The target is a bacterial Fis family transcriptional regulator, or possibly one domain of it: MRLFYHSSQPQNGEYLVAVPAQTALKAALYLAMREKGISKVELASILNIHEKEVRRILDPHHATKLFTMERTLAVLGQRVELQISAK

The starting binder is a nanobody of 114 residues: QVQLVESGGGLVQAGGSLRLSCAASGSVVSENPMGWYRQAPGKQRELVAAINIVGKTIYADSVKGRFTLSRDNAKNTVYLQMNSLKPEDTAVYYCNVMTPDDYWGQGTQVTVSS

The site comprises target residues K36, E42, S45, I46, A74 and V75 in helices, and G37, I38, N48, G77, Q78 and R79 in loops. Numbering runs sequentially along each chain and follows no antibody scheme. All structures and effects described here are computed predictions, assessed at the interface, and none has been measured.

At the start, the binder's P33 in CDR1, A50, N52 and I58 in CDR2, and M98 in CDR3 gather around the target's I46. The binder's N52 and K56 add hydrogen bonds, while D101 and D102 form salt bridges with the target's R79 and K36, respectively. Each mutant is built on the best design so far and compared with it.

The first mutant, A50W+K56T+T99S, ranks much lower, and the model cannot place it reliably on the target. In CDR2, a bulky tryptophan replaces the alanine beside the target's I46, and a short threonine replaces the lysine that hydrogen-bonded to the target's N48. Crowding or the loss of that bond could be responsible, but neither is separated from the change at CDR3 position 99, on the rim of the interface.

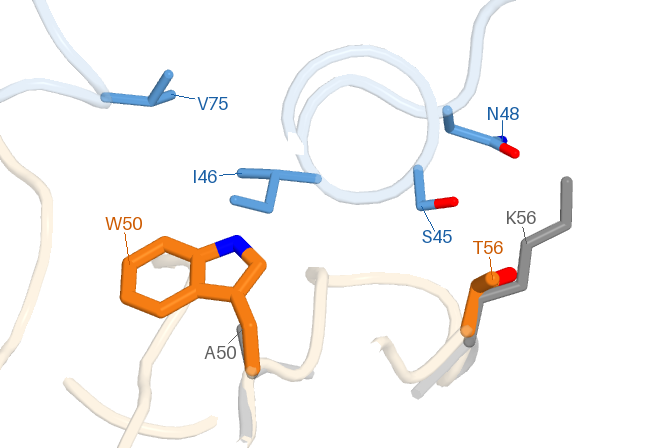
A50W and K56T laid onto the earlier pose near target S45, I46, N48 and V75, with old side chains gray, new ones orange and target residues blue. Here and below, any dashes link polar atoms that lie close in one sampled model; some don't hold up in repeat predictions, and the text doesn't count them.

M98S is a far poorer predicted binder, with no dependable binding geometry. The CDR3 methionine lay against the target's I46 and V75. Serine is short and polar, so it probably leaves this hydrophobic patch uncovered.

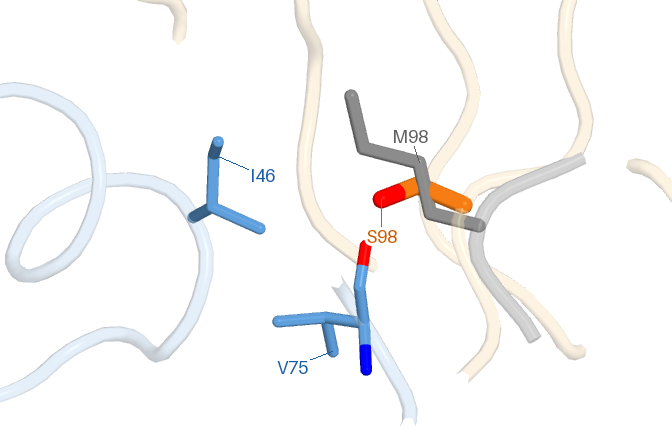
M98S laid onto the earlier pose, with target I46 and V75.

P100F is expected to hurt, and its placement is also uncertain. Proline rested against the target's A74 and R79. Phenylalanine needs more room and gives up proline's restraint on the CDR3 backbone, either of which might disturb the fit.

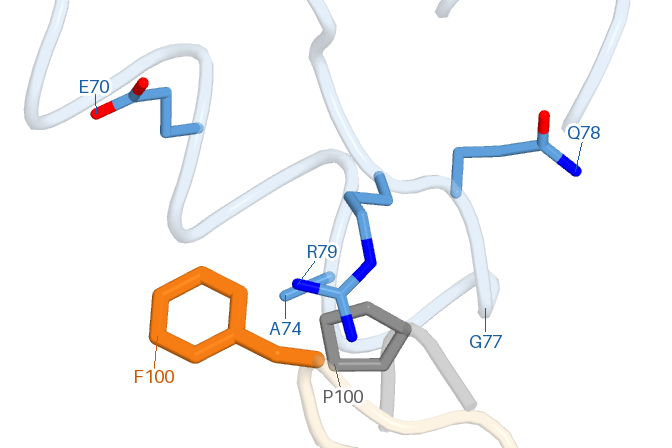
P100F near target E70, A74, G77, Q78 and R79.

By the model, P33K+A50S+N52D is much less likely to bind, and no clear docking emerges. All three original residues touched the target's I46, and N52 also hydrogen-bonded to the backbone of the target's S45. Surrounding an isoleucine with charged and polar groups is plausibly costly, though the individual effects are unknown.

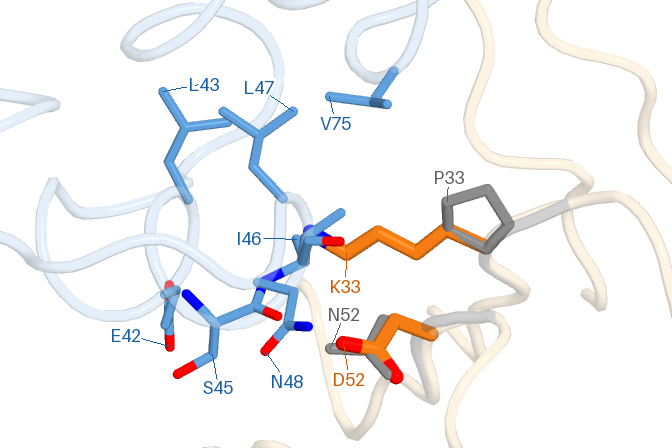
P33K and N52D laid onto the earlier pose, around target S45, I46 and N48.

I58V+D102Q ranks higher, and the binder shifts on the target. The smaller V58 in CDR2 still touches the target's E42 and I46 but no longer S45. In CDR3, Q102 gives up the salt bridge to the target's K36, hydrogen-bonds to the backbone of A74 and lies against G77 and R79.

The shift also brings in the nanobody framework: Y37 hydrogen-bonds to the target's V75 backbone, the R45 backbone bonds to the target's K36, and L47 meets the target's I38. These gains may outweigh the contacts lost by the binder's P33 and P100. Neither mutation can be credited alone, and both are carried forward.

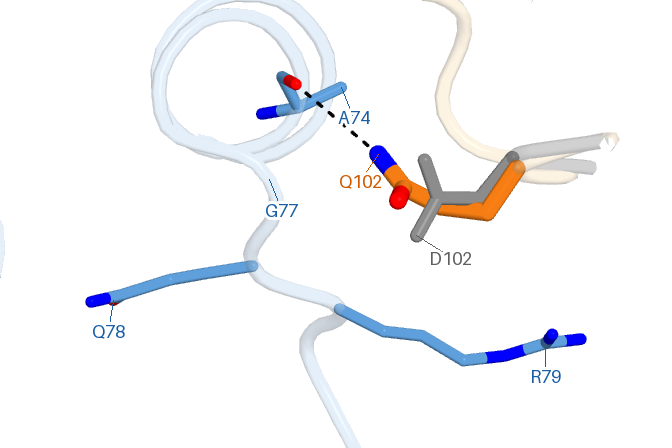
D102Q with the old binder laid onto the new pose, near target A74, G77, Q78 and R79.

P33R ranks much lower, leaving the model unsure where the binder sits. This CDR1 proline now only grazes the target's I46, so a lost contact seems too small an explanation. A long, charged arginine may fit poorly beside the hydrophobic patch, or the loop may depend on proline for its shape.

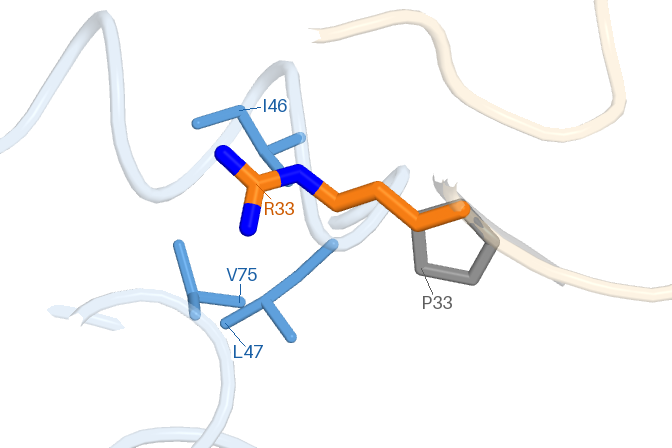
P33R laid onto the earlier pose, with target I46, L47 and V75.

T99S on its own is expected to help and joins the best design so far. Removing a methyl group leaves this CDR3 position just brushing the target's A74, as before. Elsewhere, the binder's P33 regains the target's I46, while M98 loses it and the binder's R45 loses its backbone bond to K36. These exchanges do not clearly explain the improvement.

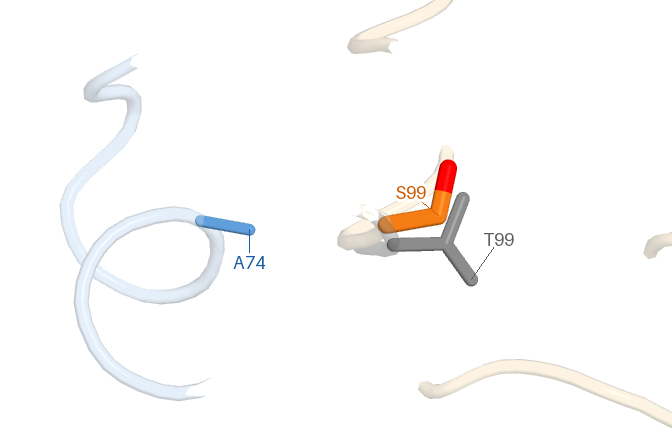
T99S beside target A74.

T57H+V58Y+Q102T is a poorer predicted binder. In CDR2, H57 makes no lasting contact where threonine had skimmed the target's S45, and Y58 touches the same target residues as valine, E42 and I46. T102 loses glutamine's hydrogen bond to the target's A74 backbone and its contact with G77. The shorter reach at 102 is a plausible cause, but other contacts change too, including a loss between the binder's L47 and the target's I38.

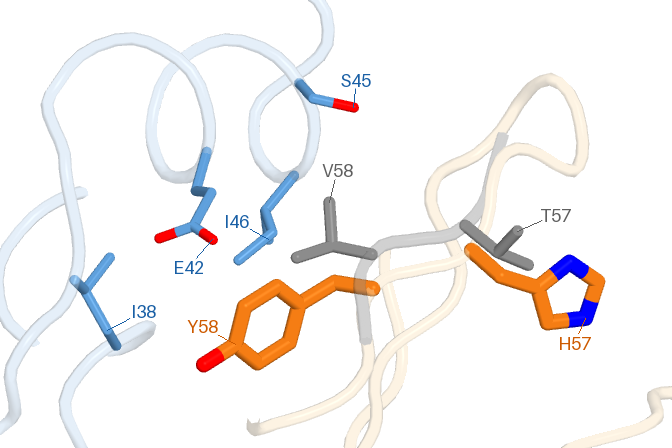
V58Y and T57H near target I38, E42, S45 and I46.

V54G+M98F ranks lower. Glycine removes the CDR2 side chain that touched the target's N48, while F98 reaches both I46 and V75 on the target, where methionine was reaching only V75. The binder shifts, gaining some contacts but losing the Y37 hydrogen bond and those from L47 to the target's I38 and from V58 to the target's I46.

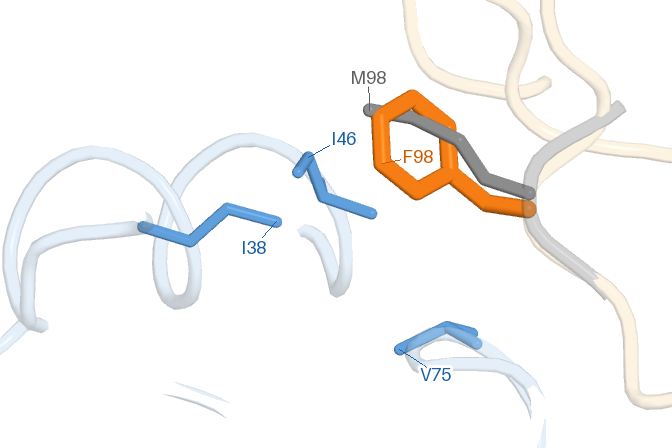
M98F with the old binder laid onto the new pose, beside target I38, I46 and V75.

M98F alone ranks about level with the best design so far and is not retained. The ring covers the target's I38, I46 and V75, but the binder again shifts and loses its Y37 hydrogen bond, so gains and losses may cancel. Comparison with the preceding mutant suggests that V54G carries a cost here. The target's N48 does not readily explain it, since the binder's V54 loses that contact in this mutant too.

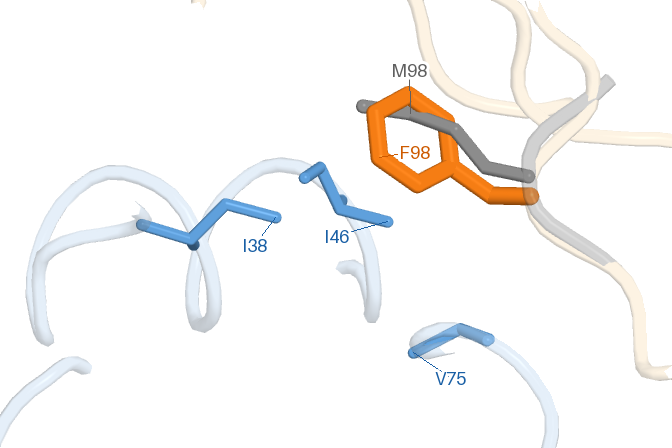
The single mutation M98F with the old binder laid onto the new pose, beside target I38, I46 and V75.

The model finds N52Y+V54G+P100D much less likely to bind and gives it no trustworthy position. Tyrosine replaces the asparagine that bonded to the target's S45 backbone and touched I46, and glycine removes the side chain next to the target's N48. Aspartate replaces a proline now lying against the target's E70, where like charges could repel. Any of these might contribute.

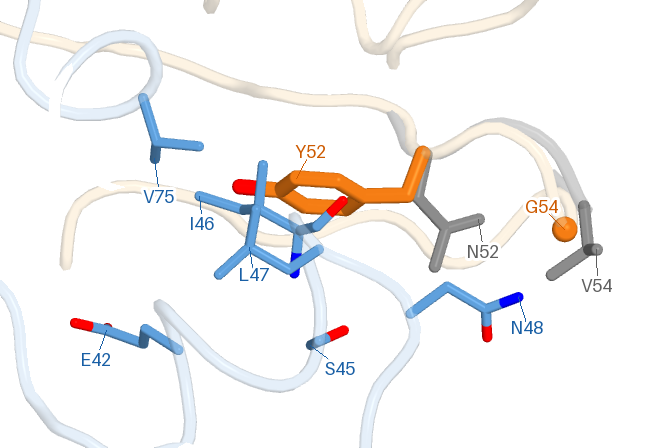
N52Y and V54G laid onto the earlier pose, near target S45, I46 and N48.

I53Y+S99T+Q102A is expected to hurt greatly. Y53 in CDR2 finds no stable partner where isoleucine had grazed the target's N48, and T99 reverses an earlier favorable mutation. A102 cannot make glutamine's side-chain hydrogen bond and loses touch with the target's A74 and G77. The binder's L47 and V54 also lose contacts, so several losses may be adding up.

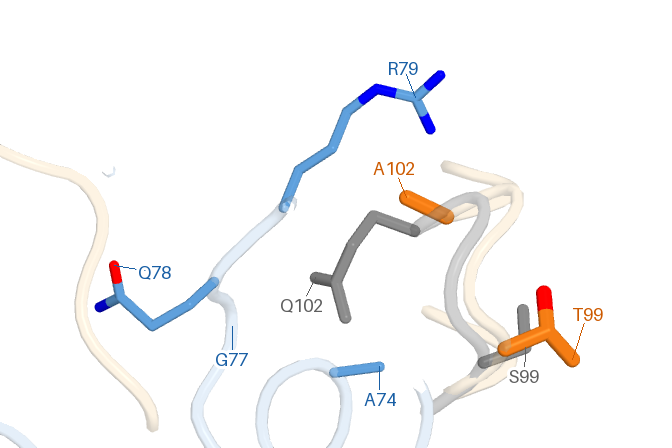
Q102A and S99T near target A74, G77, Q78 and R79.

V28I+M98F leaves the ranking essentially unchanged and is set aside. Position 28 in CDR1 makes no sustained contact with either side chain. F98 meets the target's I46 and V75, and the binder again shifts at the expense of its Y37 hydrogen bond. The result resembles M98F alone, suggesting that V28I matters little.

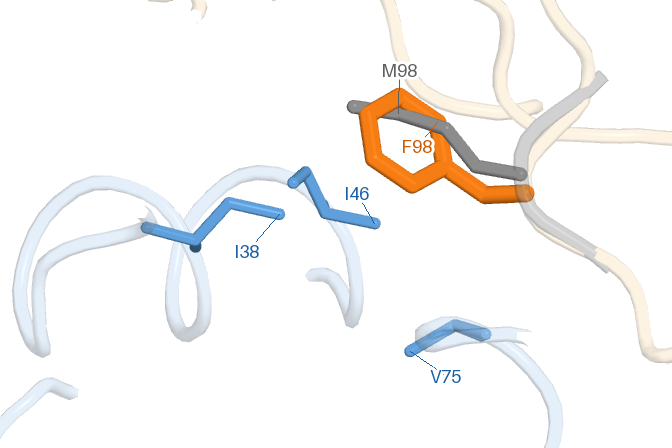
M98F in the V28I+M98F mutant, with the old binder laid onto the new pose, beside target I38, I46 and V75.

P33G+A50P+V58A ranks far lower, and its docking is unresolved. All three positions had touched the target's I46, and V58 also met the target's E42. Glycine and alanine offer less nonpolar surface, while proline at 50 may distort the strand leading into CDR2. Their effects cannot be separated.

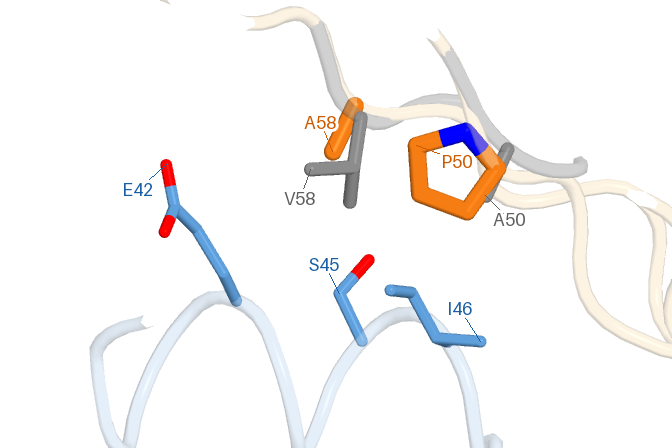
V58A and A50P laid onto the earlier pose, with target E42, S45 and I46.

Q102S makes a poorer predicted binder. The hydrogen bond to the target's A74 backbone and the contact with G77 give way to a backbone hydrogen bond with the target's R79. Although the binder's M98 regains the target's I46, serine appears to be an inadequate substitute for glutamine's longer polar side chain.

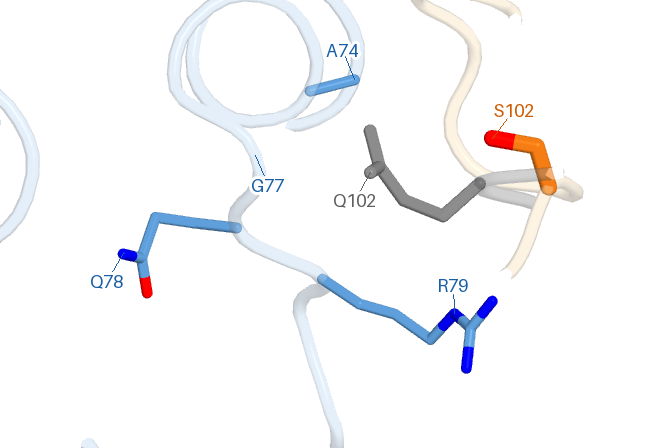
Q102S near target A74, G77, Q78 and R79.

V54G+M98F+Q102D ranks higher and becomes the best design so far. G54 has no steady partner, but in the shifted complex F98 lies against the target's K36, I38, I46 and V75. D102 restores the salt bridge to the target's K36 and touches G77. The binder's Y37 moves its hydrogen bond from the target's V75 backbone to that of K36.

Because V54G+M98F ranked lower on the same parent, Q102D is what turns the result in this background. Yet replacing this aspartate was part of an earlier gain. A reasonable inference is that its value depends on its neighbors, with F98 favoring an arrangement that suits the salt bridge.

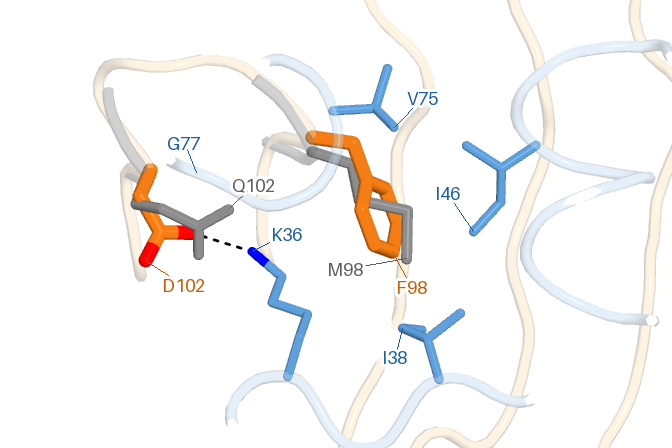
M98F and Q102D with the old binder laid onto the new pose, near target K36, I38, I46, V75 and G77.

N96R is much less likely to bind by the model, which cannot settle on a complex. This asparagine at the base of CDR3 hydrogen-bonded to the target's K36. Arginine would put bulk and positive charge beside that lysine, probably disrupting the contacts around it.

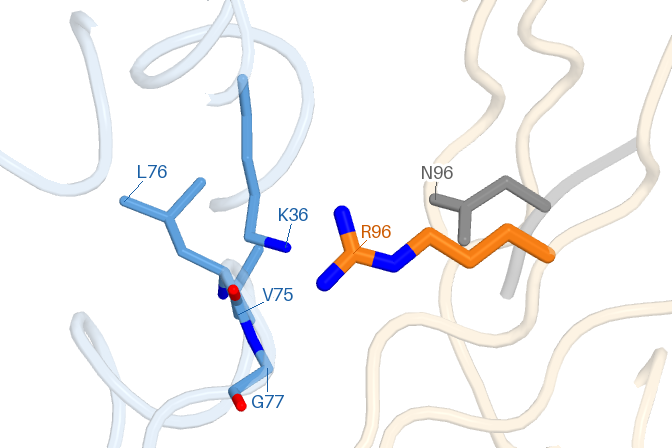
N96R laid among target K36, V75, L76 and G77.

S99D ranks much lower. Serine lightly touched the target's A74, V75 and G77, whereas aspartate holds no contact and the binder shifts. A charge may be poorly tolerated beside these uncharged residues, or it may reshape CDR3; such faint contacts cannot decide the matter.

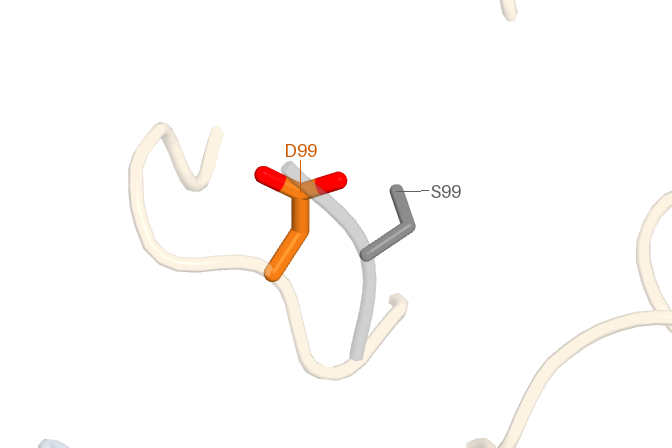
S99D with the old binder laid onto the new pose, where no target residue is close enough to be drawn.

The best design overall carries V54G+I58V+M98F+T99S, with position 102 back at its original aspartate. It ranks far higher than the start, and its predicted interface is moderately confident.

Its sequence is: QVQLVESGGGLVQAGGSLRLSCAASGSVVSENPMGWYRQAPGKQRELVAAINIGGKTVYADSVKGRFTLSRDNAKNTVYLQMNSLKPEDTAVYYCNVFSPDDYWGQGTQVTVSS

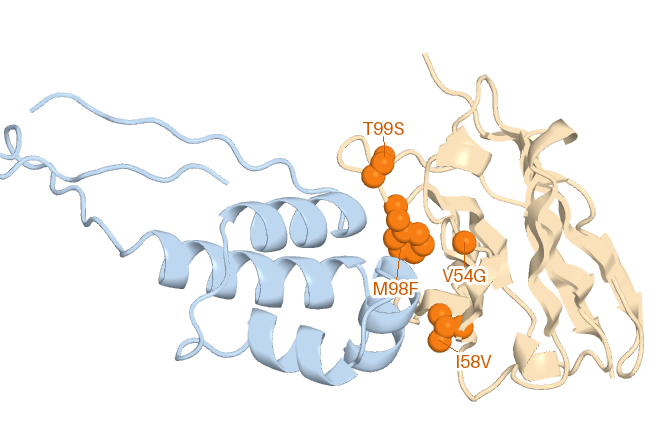
The final complex, with the target pale blue, the binder pale orange and side chains that differ from the start as orange spheres.

For this target, the predictions favor nonpolar cover over I38, I46 and V75, with polar partners around it. Binder position 98 needs a sizable hydrophobic side chain: methionine serves, and phenylalanine features in the best design together with D102. Compact P33 and A50 lie against the target's I46, as does N52, which also bonds to the target's S45 backbone. The binder's L47 and V58 cover the target's E42.

The target's positive charges are met by the binder's D101 at R79 and D102 at K36, with binder N96, Y37 and W104 also gathered around that lysine. Within CDR3, the model prefers a small, neutral serine at 99 and proline over phenylalanine at 100. It disfavors arginine at 33 or 96, serine at 98 and aspartate at 99. Mutants with serine, threonine or alanine at 102 also rank lower, as do the combinations that crowd, charge or strip the binder's surface around the target's I46.